Picture a phenylalanine on a beta strand, its ring within reach of a binder's helices and sheet alike. It belongs to our target, a type 11 methyltransferase from Gammaproteobacteria, which we approach with a 64-residue minibinder. Every structure and effect here is a computational prediction, and real binding may differ.

Here is the target: MISIARNKHPDVNFIHGDICEHQITDKYDFITAWDSIWHVPLNEQRNVITKIVEMLNPGGVFIFSFGGTDEQGEHTNSVMGPEVYYSTLGTHGFLQLFIELGCVIRHLEFDQYPELHTYLIVEQSSV

And here is the starting binder: MKEETLELYVKYIVEKTNLTEEEVKKELIESMSSGYIIHFIPGKNSKKSAILRINDDGTLKIIR

Predicted complex (target, then binder):
């Protein structure tokens, strides 16, 4: 019987983490995640984004940076140090998700061109 | 983030919250310099900010 080594990425269920297991009674007008969301596992990106949008008041704003690739993806990067995991839904993936969630896209920028570092400013629908 | 965009969002947040411009700038700067965190800033109806950390194993944990 051949044992198959599978993907070593953490397969973390954020539904069972602190943000998902607590009754969140507060909502926020502003949420920011700079150089952080891209450390979330690829298979949890949609869930984390959806939860953040749910925590916004109407008219509330979310700002975050991400990898502005064409397609979703994940990789690890190591330059003479520990490996760091990155993932992204890609620019179109994030835009599509926010539109599906009813958000308004206020700003999109590749702020370190020609690098793919990108950020979005989105607003929760007022209605 | 360009200074122009930062100023826009400082004004936006000041209008939505009981925070001063100085307090908003402090929160944004702290958020942008740390990495691995998600910062939740209260509106007029909330009393307390929250910070989540994204751990190396991908879990999210409340740290403030």
């Amino acid at each position: 019987m051949i044992s198959i080594a599978r993907n070593k990425h953490p397969d973390v269920n954020f539904i069972h983490g602190d943000i998902c297991e607590h009754q969140i009674t507060d909502k926020y007008d502003f949420i920011t995640a700079w150089d952080s969301i891209w450390h979330v596992p690829l298979n949890e990106q949609r869930n984390v984004i959806t939860k953040i949008v749910e925590m916004l008041n109407p008219g509330g704003v979310f700002i975050f940076s991400f990898g502005g690739t064409d397609e979703q993806g994940e990789h690890t990067n190591s330059v003479m140090g520990p490996e760091v995991y990155y993932s992204t839904l890609g620019t179109h993936g994030f835009l599509q998700l926010f539109i599906e969630l009813g958000c308004v896209i206020r700003h999109l920028e590749f702020d370190q061109y020609p690098e793919l570092h990108t950020y979005l400013i989105v607003e929760q629908s007022s209605v | 983030m360009k200074e122009e965009t930062l100023e826009l969002y400082v004004k936006y947040i000041v209008e939505k919250t009981n925070l001063t411009e100085e307090e908003v700038k402090k929160e944004l700067i702290e958020s942008m310099s740390s990495g691995y965190i998600i910062h939740f800033i209260p509106g007029k109806n909330s009393k307390k900010s929250a910070i989540l950390r994204i751990n190396d194993d991908g879990t999210l944990k409340i740290i403030r």

That phenylalanine is the target's Phe30. The binder's first strand pairs with the target's backbone around it, while binder Ile13, Leu28 and Ile41 touch its ring. We compare each candidate with the parent, the best design so far. Changed residues are always the binder's, and the partners they touch are the target's.

We begin with K16Y/I38D/F40E. Lys16, on the first helix, touches Asp29 and hydrogen-bonds to the Gly59 backbone. On the first strand, Ile38 meets Ala33, Ile37 and Ile52, and Phe40 meets Tyr28, Ile31 and Met55. The predicted effect is strongly negative, and no reliable complex emerges. Placing acids against such greasy surfaces probably costs too much.

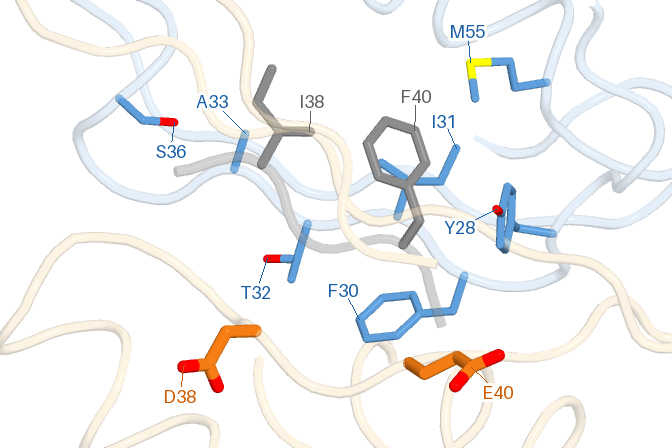
I38D/F40E laid onto the parent's pose near target Tyr28, Ile31, Ala33 and Met55, with old side chains gray, new ones orange and target residues blue. These views use one predicted model apiece and draw its polar contacts as dashes; the discussion ignores those that don't recur across predictions.

Next comes M1S/D57M/I62T. Met1 rests against Trp34 and Tyr119, Asp57 has no regular partner, and Ile62, on the third strand, touches Asp18 and bonds to it through its backbone. The modelled interaction gets weaker. The binder shifts, Ser1 and Met57 only graze the target, and Thr62 lets go. Losing hydrophobic side chains at both ends of the chain may be responsible.

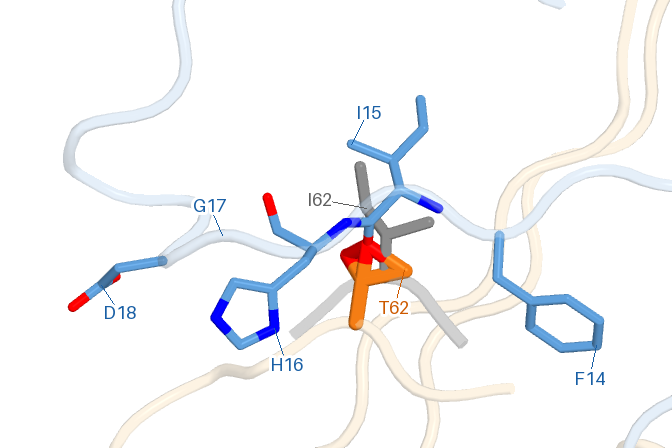
I62T beside target residues Phe14 through Asp18.

In S31A/F40Q/S46A, Ser31 on the second helix brushes Thr32 through Trp34, Phe40 occupies its hydrophobic patch, and loop residue Ser46 is free. This is predicted to impair binding severely, leaving the placement uncertain. The likeliest culprit is glutamine, uncharged but still polar, facing Ile31 and Met55.

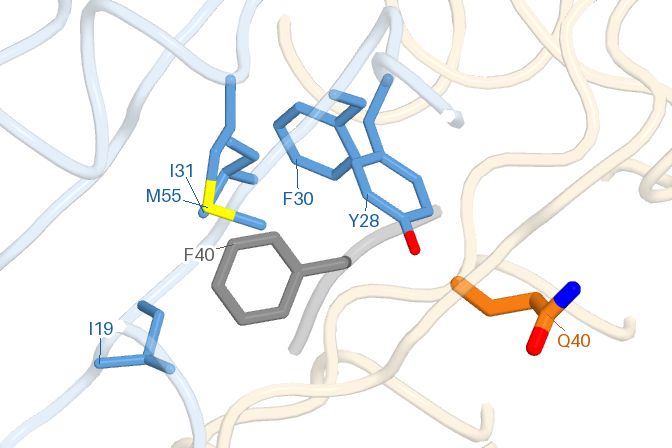
F40Q on the parent's pose, near target Tyr28, Ile31 and Met55.

Now take Y36Q/I38M/I54A. Tyr36 leans on His39 and pairs its backbone with Asp35, Ile38 sits by Ile37 and Ile52, and second-strand Ile54 covers Ser36, His39 and Val40. The modelled interaction gets much weaker, with no trustworthy arrangement. All these changes affect one end of the interface, so together they may strip its support.

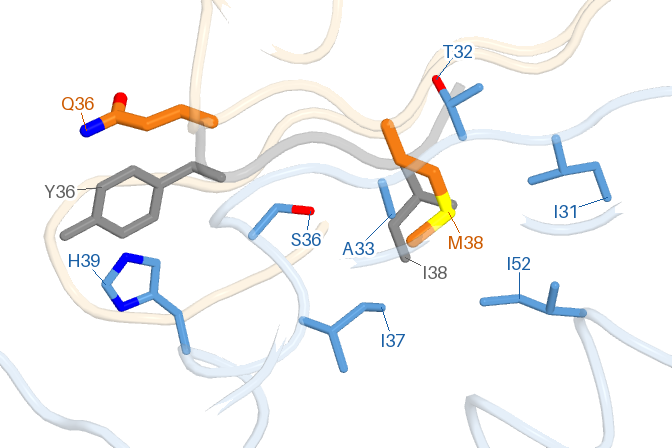
I38M and Y36Q near target Ala33, Ile37, His39 and Ile52.

With F40L/I41V/A50L, we change Phe40, against Tyr28, Ile31 and Met55; Ile41, which touches Phe30 and pairs with the Asp29 and Phe30 backbone; and Ala50, which just reaches Tyr28. The combination is predicted to improve binding and becomes the parent. Leu40 and Val41 keep their partners, while Leu50 spans Ile24 and Tyr28. Binder Leu52 and Ile62 also meet Ile24, although binder Tyr36 loses its backbone bond. Broader hydrophobic coverage is a plausible reason, but no change is tested alone.

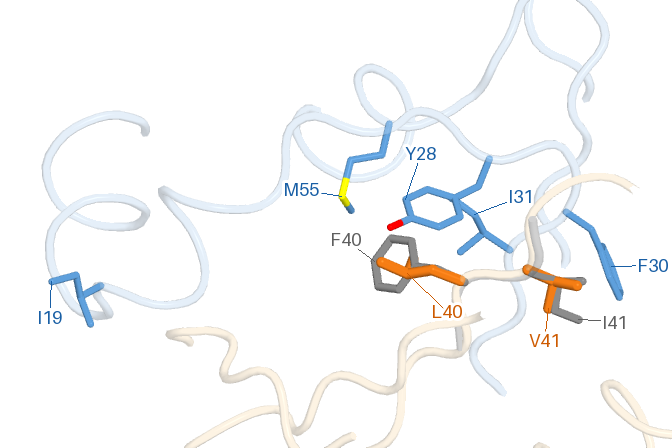
F40L and I41V beside target Tyr28, Phe30, Ile31 and Met55.

Then we have H39K/P42S/D56S. His39 pairs its backbone with Thr32, Pro42 ends the first strand against Tyr28, and Asp56 skims Pro41. The predicted effect is positive, so we carry all three forward. Lys39 and Ser56 behave like their predecessors, Ser42 adds a hydrogen bond to Asp29, and binder Lys48 now touches Tyr28 and forms a salt bridge with Asp26. A more positive binder may suit these target aspartates.

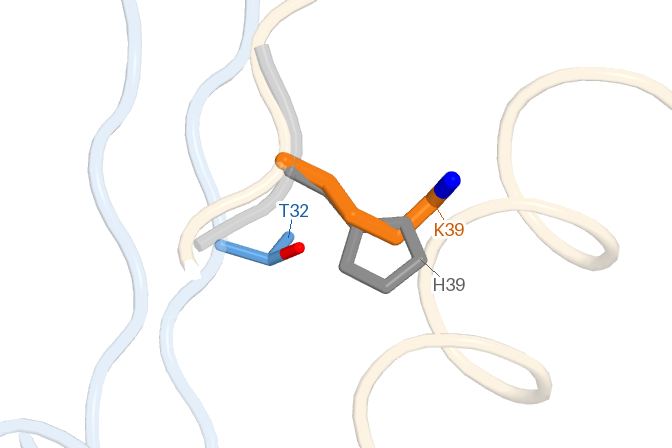
H39K beside target Thr32.

Consider I13L/G35H/K39H. Ile13 touches Phe30, loop residue Gly35 hovers by Trp34 through Ser36, and Lys39 pairs with Thr32. This candidate is predicted to weaken binding greatly. Yet Leu13 adds Val61, His35 hydrogen-bonds to the Asp35 backbone, and His39 keeps the pairing. Binder Lys16, Val24 and Ser31 lose contacts, so the local gains may disturb the wider fit.

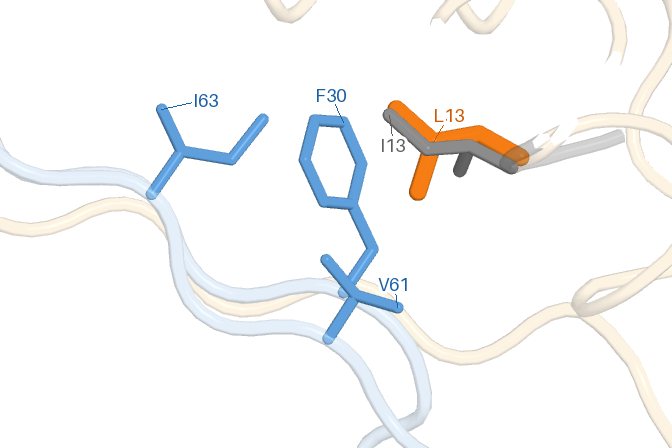
I13L among target Phe30, Val61 and Ile63.

In I13L/L50M/S56Y, Ile13 again starts on Phe30, Leu50 spans Ile24 and Tyr28, and Ser56 is just within reach of Pro41. The modelled interaction gets weaker. Leu13 and Tyr56 find nothing new, and Met50 gives up Ile24. Binder Tyr9 also loses its hold on Arg106 and His107, which new contacts nearby apparently fail to offset.

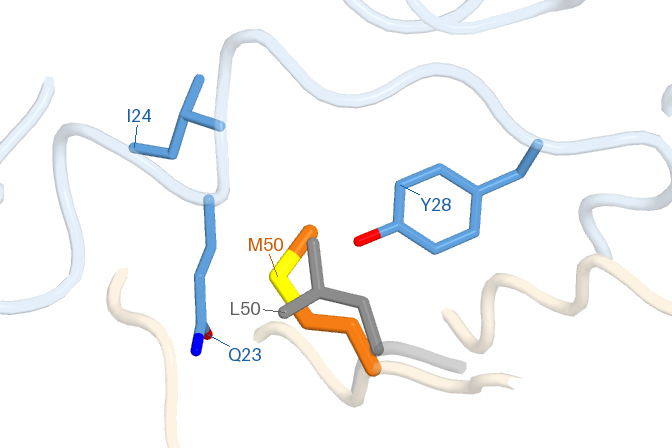
L50M near target Ile24 and Tyr28.

Our next candidate is K16S/V24L/I38T. In this parent, Lys16 lies over Val61 and forms a salt bridge with Glu123, despite the like charge of Arg106 nearby. Val24 touches Phe30, and Ile38 meets Ala33, Ile37 and Ile52. The predicted effect is sharply negative, and the complex has no dependable structure. Serine cannot form that bridge, and threonine brings a hydroxyl into hydrophobic surroundings; either could matter.

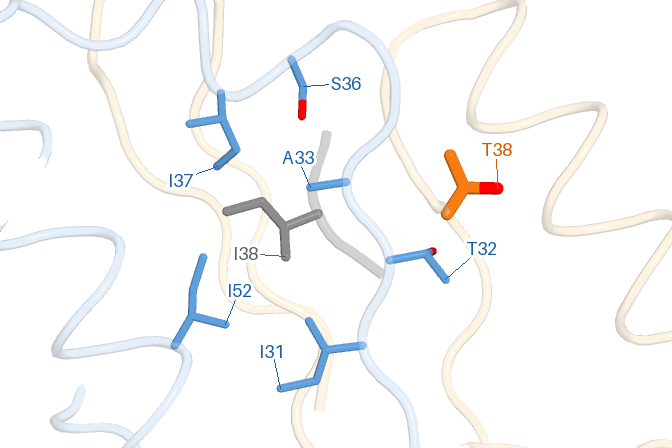
I38T on the parent's pose, near target Ala33, Ile37 and Ile52.

What about T17H/S42R/I54N? Thr17 touches Asp29, Ser42 meets Tyr28 and hydrogen-bonds to Asp29, and Ile54 covers Ser36, Ile37 and Val40. Together the changes are predicted to impair binding. His17 bonds to Asp29 and the Gly59 backbone, and Arg42 forms a salt bridge with Asp26, but Asn54 disengages. Exposed polar contacts probably compensate poorly for lost hydrophobic packing.

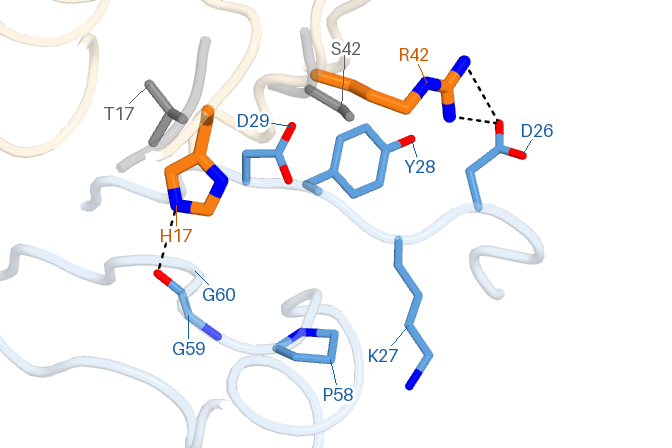
S42R and T17H near target Asp26, Tyr28, Asp29 and Gly59.

K16E/L28K/Y36F involves Lys16, paired with Glu123; second-helix Leu28, against Phe30; and Tyr36, against His39. The modelled interaction gets far weaker, and the binder cannot be placed with confidence. Glu16 would face another acid, and Lys28 would bring charge to an aromatic ring, so both are suspects.

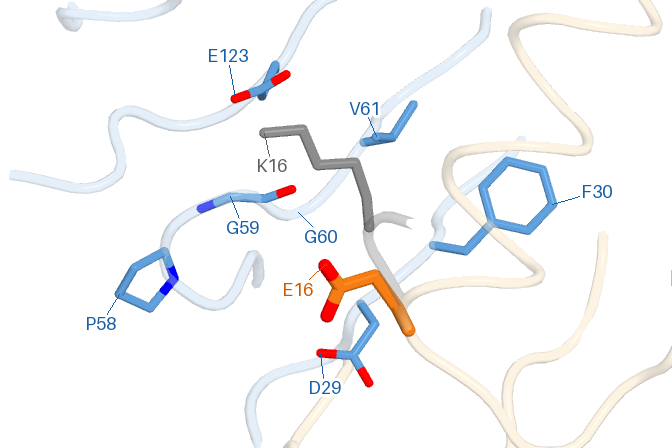
K16E on the parent's pose, near target Asp29, Val61 and Glu123.

Turn to Y9Q/K39W/V41F. Tyr9, on the first helix, touches His107 and Ile121 and hydrogen-bonds to His107 and the Arg106 backbone. Lys39 pairs with Thr32, and Val41 with Asp29 and Phe30. The predicted effect is heavily negative. Strand pairing survives, but Gln9 touches only Ile63, and binder Tyr12 and Lys16 lose their bonds to Glu123. A polar residue on that hydrophobic surface, or added bulk on the strand, may unsettle the helix.

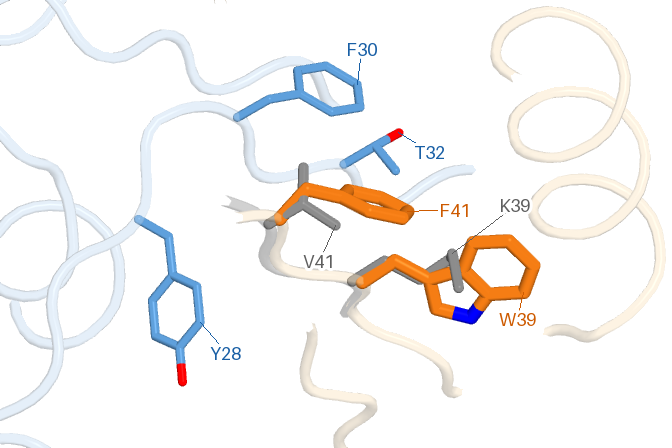
V41F and K39W beside target Tyr28, Phe30 and Thr32.

G35H/K39H revisits Gly35, lightly in contact around Asp35, and Lys39, paired with Thr32, this time keeping Ile13. It is predicted to weaken binding, though less than when I13L came along. His35 again bonds to the Asp35 backbone, and His39 adds contact with Thr32. The contacts don't explain the decline; perhaps the loop needs glycine's flexibility, or the lysine's charge helps.

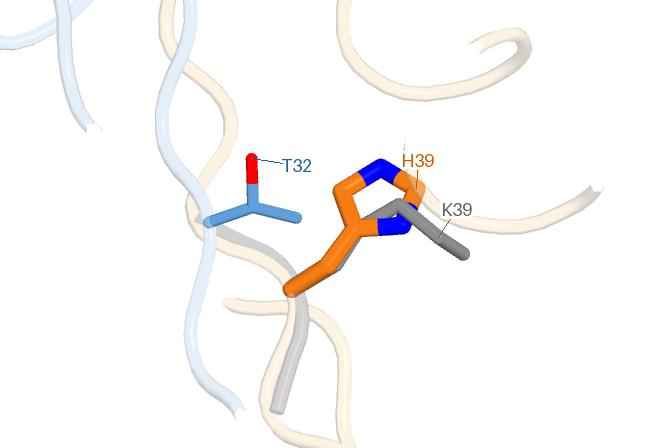
K39H beside target Thr32.

In S42W/I62R, Ser42 starts against Tyr28 and Asp29, and Ile62 against Ile24. The pair is predicted to impair binding greatly. Trp42 keeps Tyr28 but not the Asp29 hydrogen bond, Arg62 finds no partner, and binder Tyr9, Thr17 and Leu19 lose contacts. Crowding at the strand's end and less cover for Ile24 may both contribute.

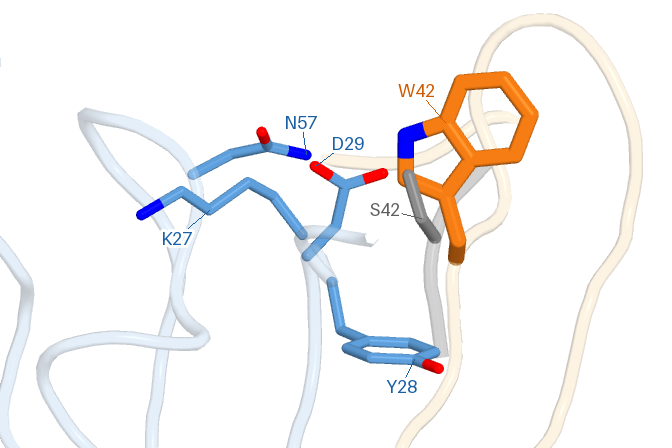
S42W near target Lys27, Tyr28 and Asp29.

Now L19R/L28M/G43H. Leu19, in a loop, and Leu28 both touch Phe30, while the Gly43 backbone bonds to Asp29. The modelled interaction gets much weaker. His43 keeps that bond, but Arg19 disengages, Met28 moves to Trp34, and the binder shifts, pulling its Tyr9 off His107. Stripping cover from Phe30 plausibly contributes.

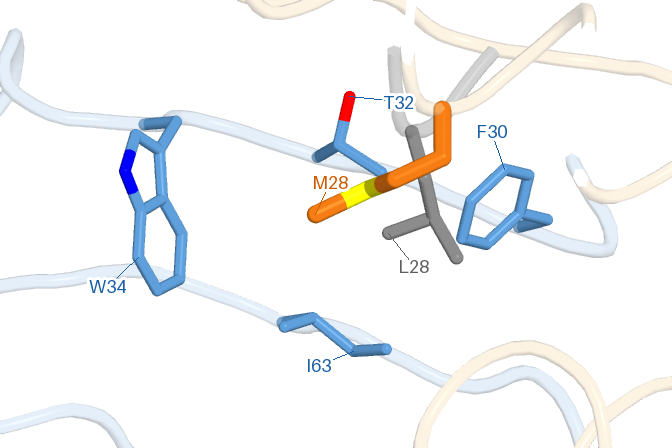
L28M near target Phe30, Thr32 and Trp34.

With T5A/K44R/S49A, we change Thr5, against His107; Lys44, whose backbone bonds to Asp29; and Ser49, at the fringe of Tyr28. The predicted effect is strongly negative. Ala5 keeps His107, but Arg44 loses the backbone bond, Ala49 makes no lasting contact, and the binder moves. The contacts only partly explain so large an effect.

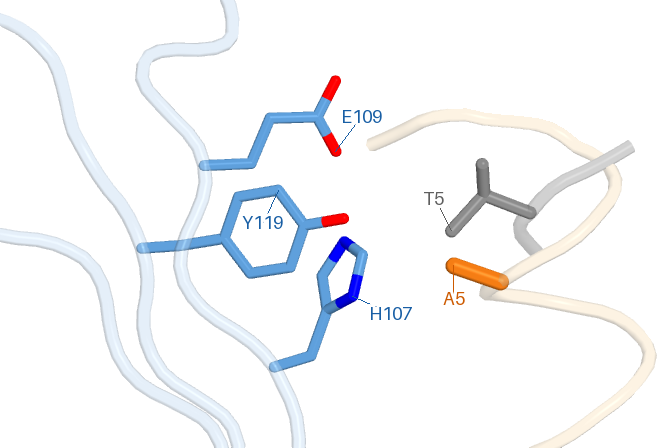
T5A near target His107, Glu109 and Tyr119.

Next is I37V/L40S/L52S. The binder's Ile37 bonds through its backbone to Ser36, Leu40 meets Tyr28, Ile31 and Met55, and Leu52 touches Ile24. This is predicted to weaken binding severely. Val37 keeps its bond, but Ser40 no longer reaches Met55, and both Ser52 and binder Leu50 leave Ile24. The serines are probably too small and polar for this face.

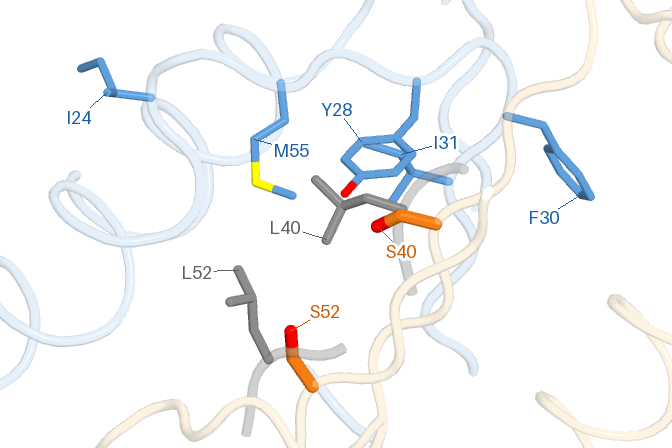
L40S and L52S near target Ile24, Tyr28, Ile31 and Met55.

In K2F/V41Q, Lys2 currently has no regular partner, and Val41 touches Phe30 while pairing with the target's strand. The modelled interaction gets far weaker. Phe2 reaches Trp34, Asp111 and Tyr119, and Gln41 keeps the old contacts, but the binder shifts and its Tyr9, Thr17 and Leu19 lose contacts. Phe2 may pull it out of position, or glutamine may suit Phe30 poorly.

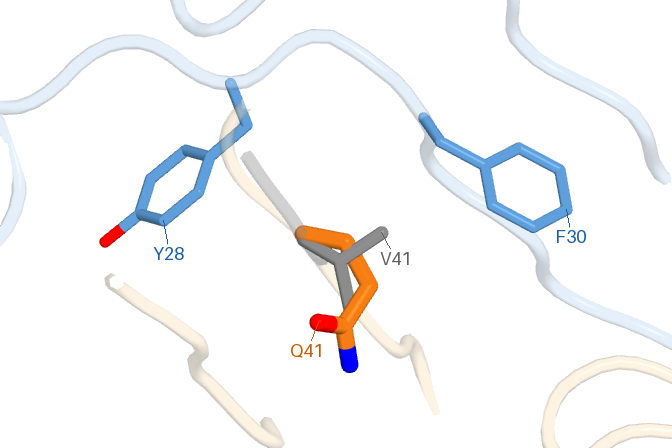
V41Q beside target Tyr28 and Phe30.

Take Y9L/I13L. Tyr9 touches His107 and Ile121 and hydrogen-bonds to Arg106 and His107, while Ile13, one turn along, touches Phe30. The pair is predicted to strengthen binding, and we keep both changes. Leu9 gives up the hydrogen bonds and covers Ile63 and Ile121, while Leu13 spans Phe30, Val61 and Ile63. Binder Leu19, Val24 and Leu28 leave Phe30, but Thr17 joins it. Since earlier candidates with I13L fared poorly, the leucines may work together, seating the helix better on the target's sheet.

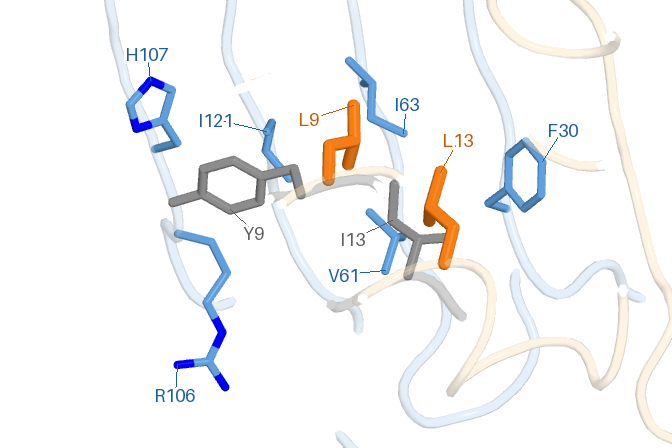
Y9L and I13L among target Phe30, Val61, Ile63, His107 and Ile121.

That gives our best design, with much stronger predicted binding than the start and a confidently modelled interface. It carries Y9L/I13L/H39K/F40L/I41V/P42S/A50L/D56S.

Its sequence is: MKEETLELLVKYLVEKTNLTEEEVKKELIESMSSGYIIKLVSGKNSKKSLILRINSDGTLKIIR

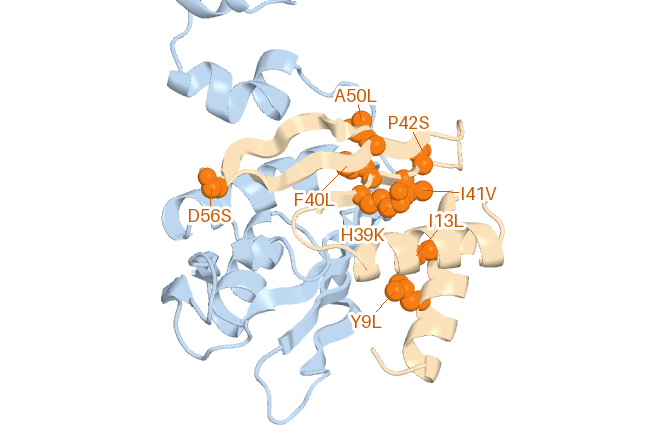
The whole final complex, with the target pale blue, the binder pale orange and side chains that differ from the start as orange spheres.

So what does this target want? The predictions favor a binder strand paired with the target's Asp29, Phe30 and Thr32, with hydrophobic side chains on both faces. On one face, binder Leu9 and Leu13 cover the patch formed by Phe30, Val61, Ile63 and Ile121, with a compact Val41 beside Phe30. On the other, Leu40 meets Tyr28, Ile31 and Met55, while Leu50, Leu52 and Ile62 gather around Ile24, and Ile54 covers Ile37 and Val40. At the rim, they favor binder Lys16 facing Glu123 and Lys48 facing Asp26.

They also favor keeping the binder's Gly35, Ile38, Lys39 and small Ser42, and disfavor polar or charged residues at binder positions 38, 40, 52, 54 and 62. Because the changes came in groups, each preference is an inference. And beware of chasing extra contacts: several candidates gain hydrogen bonds or a salt bridge and still have weaker predicted binding.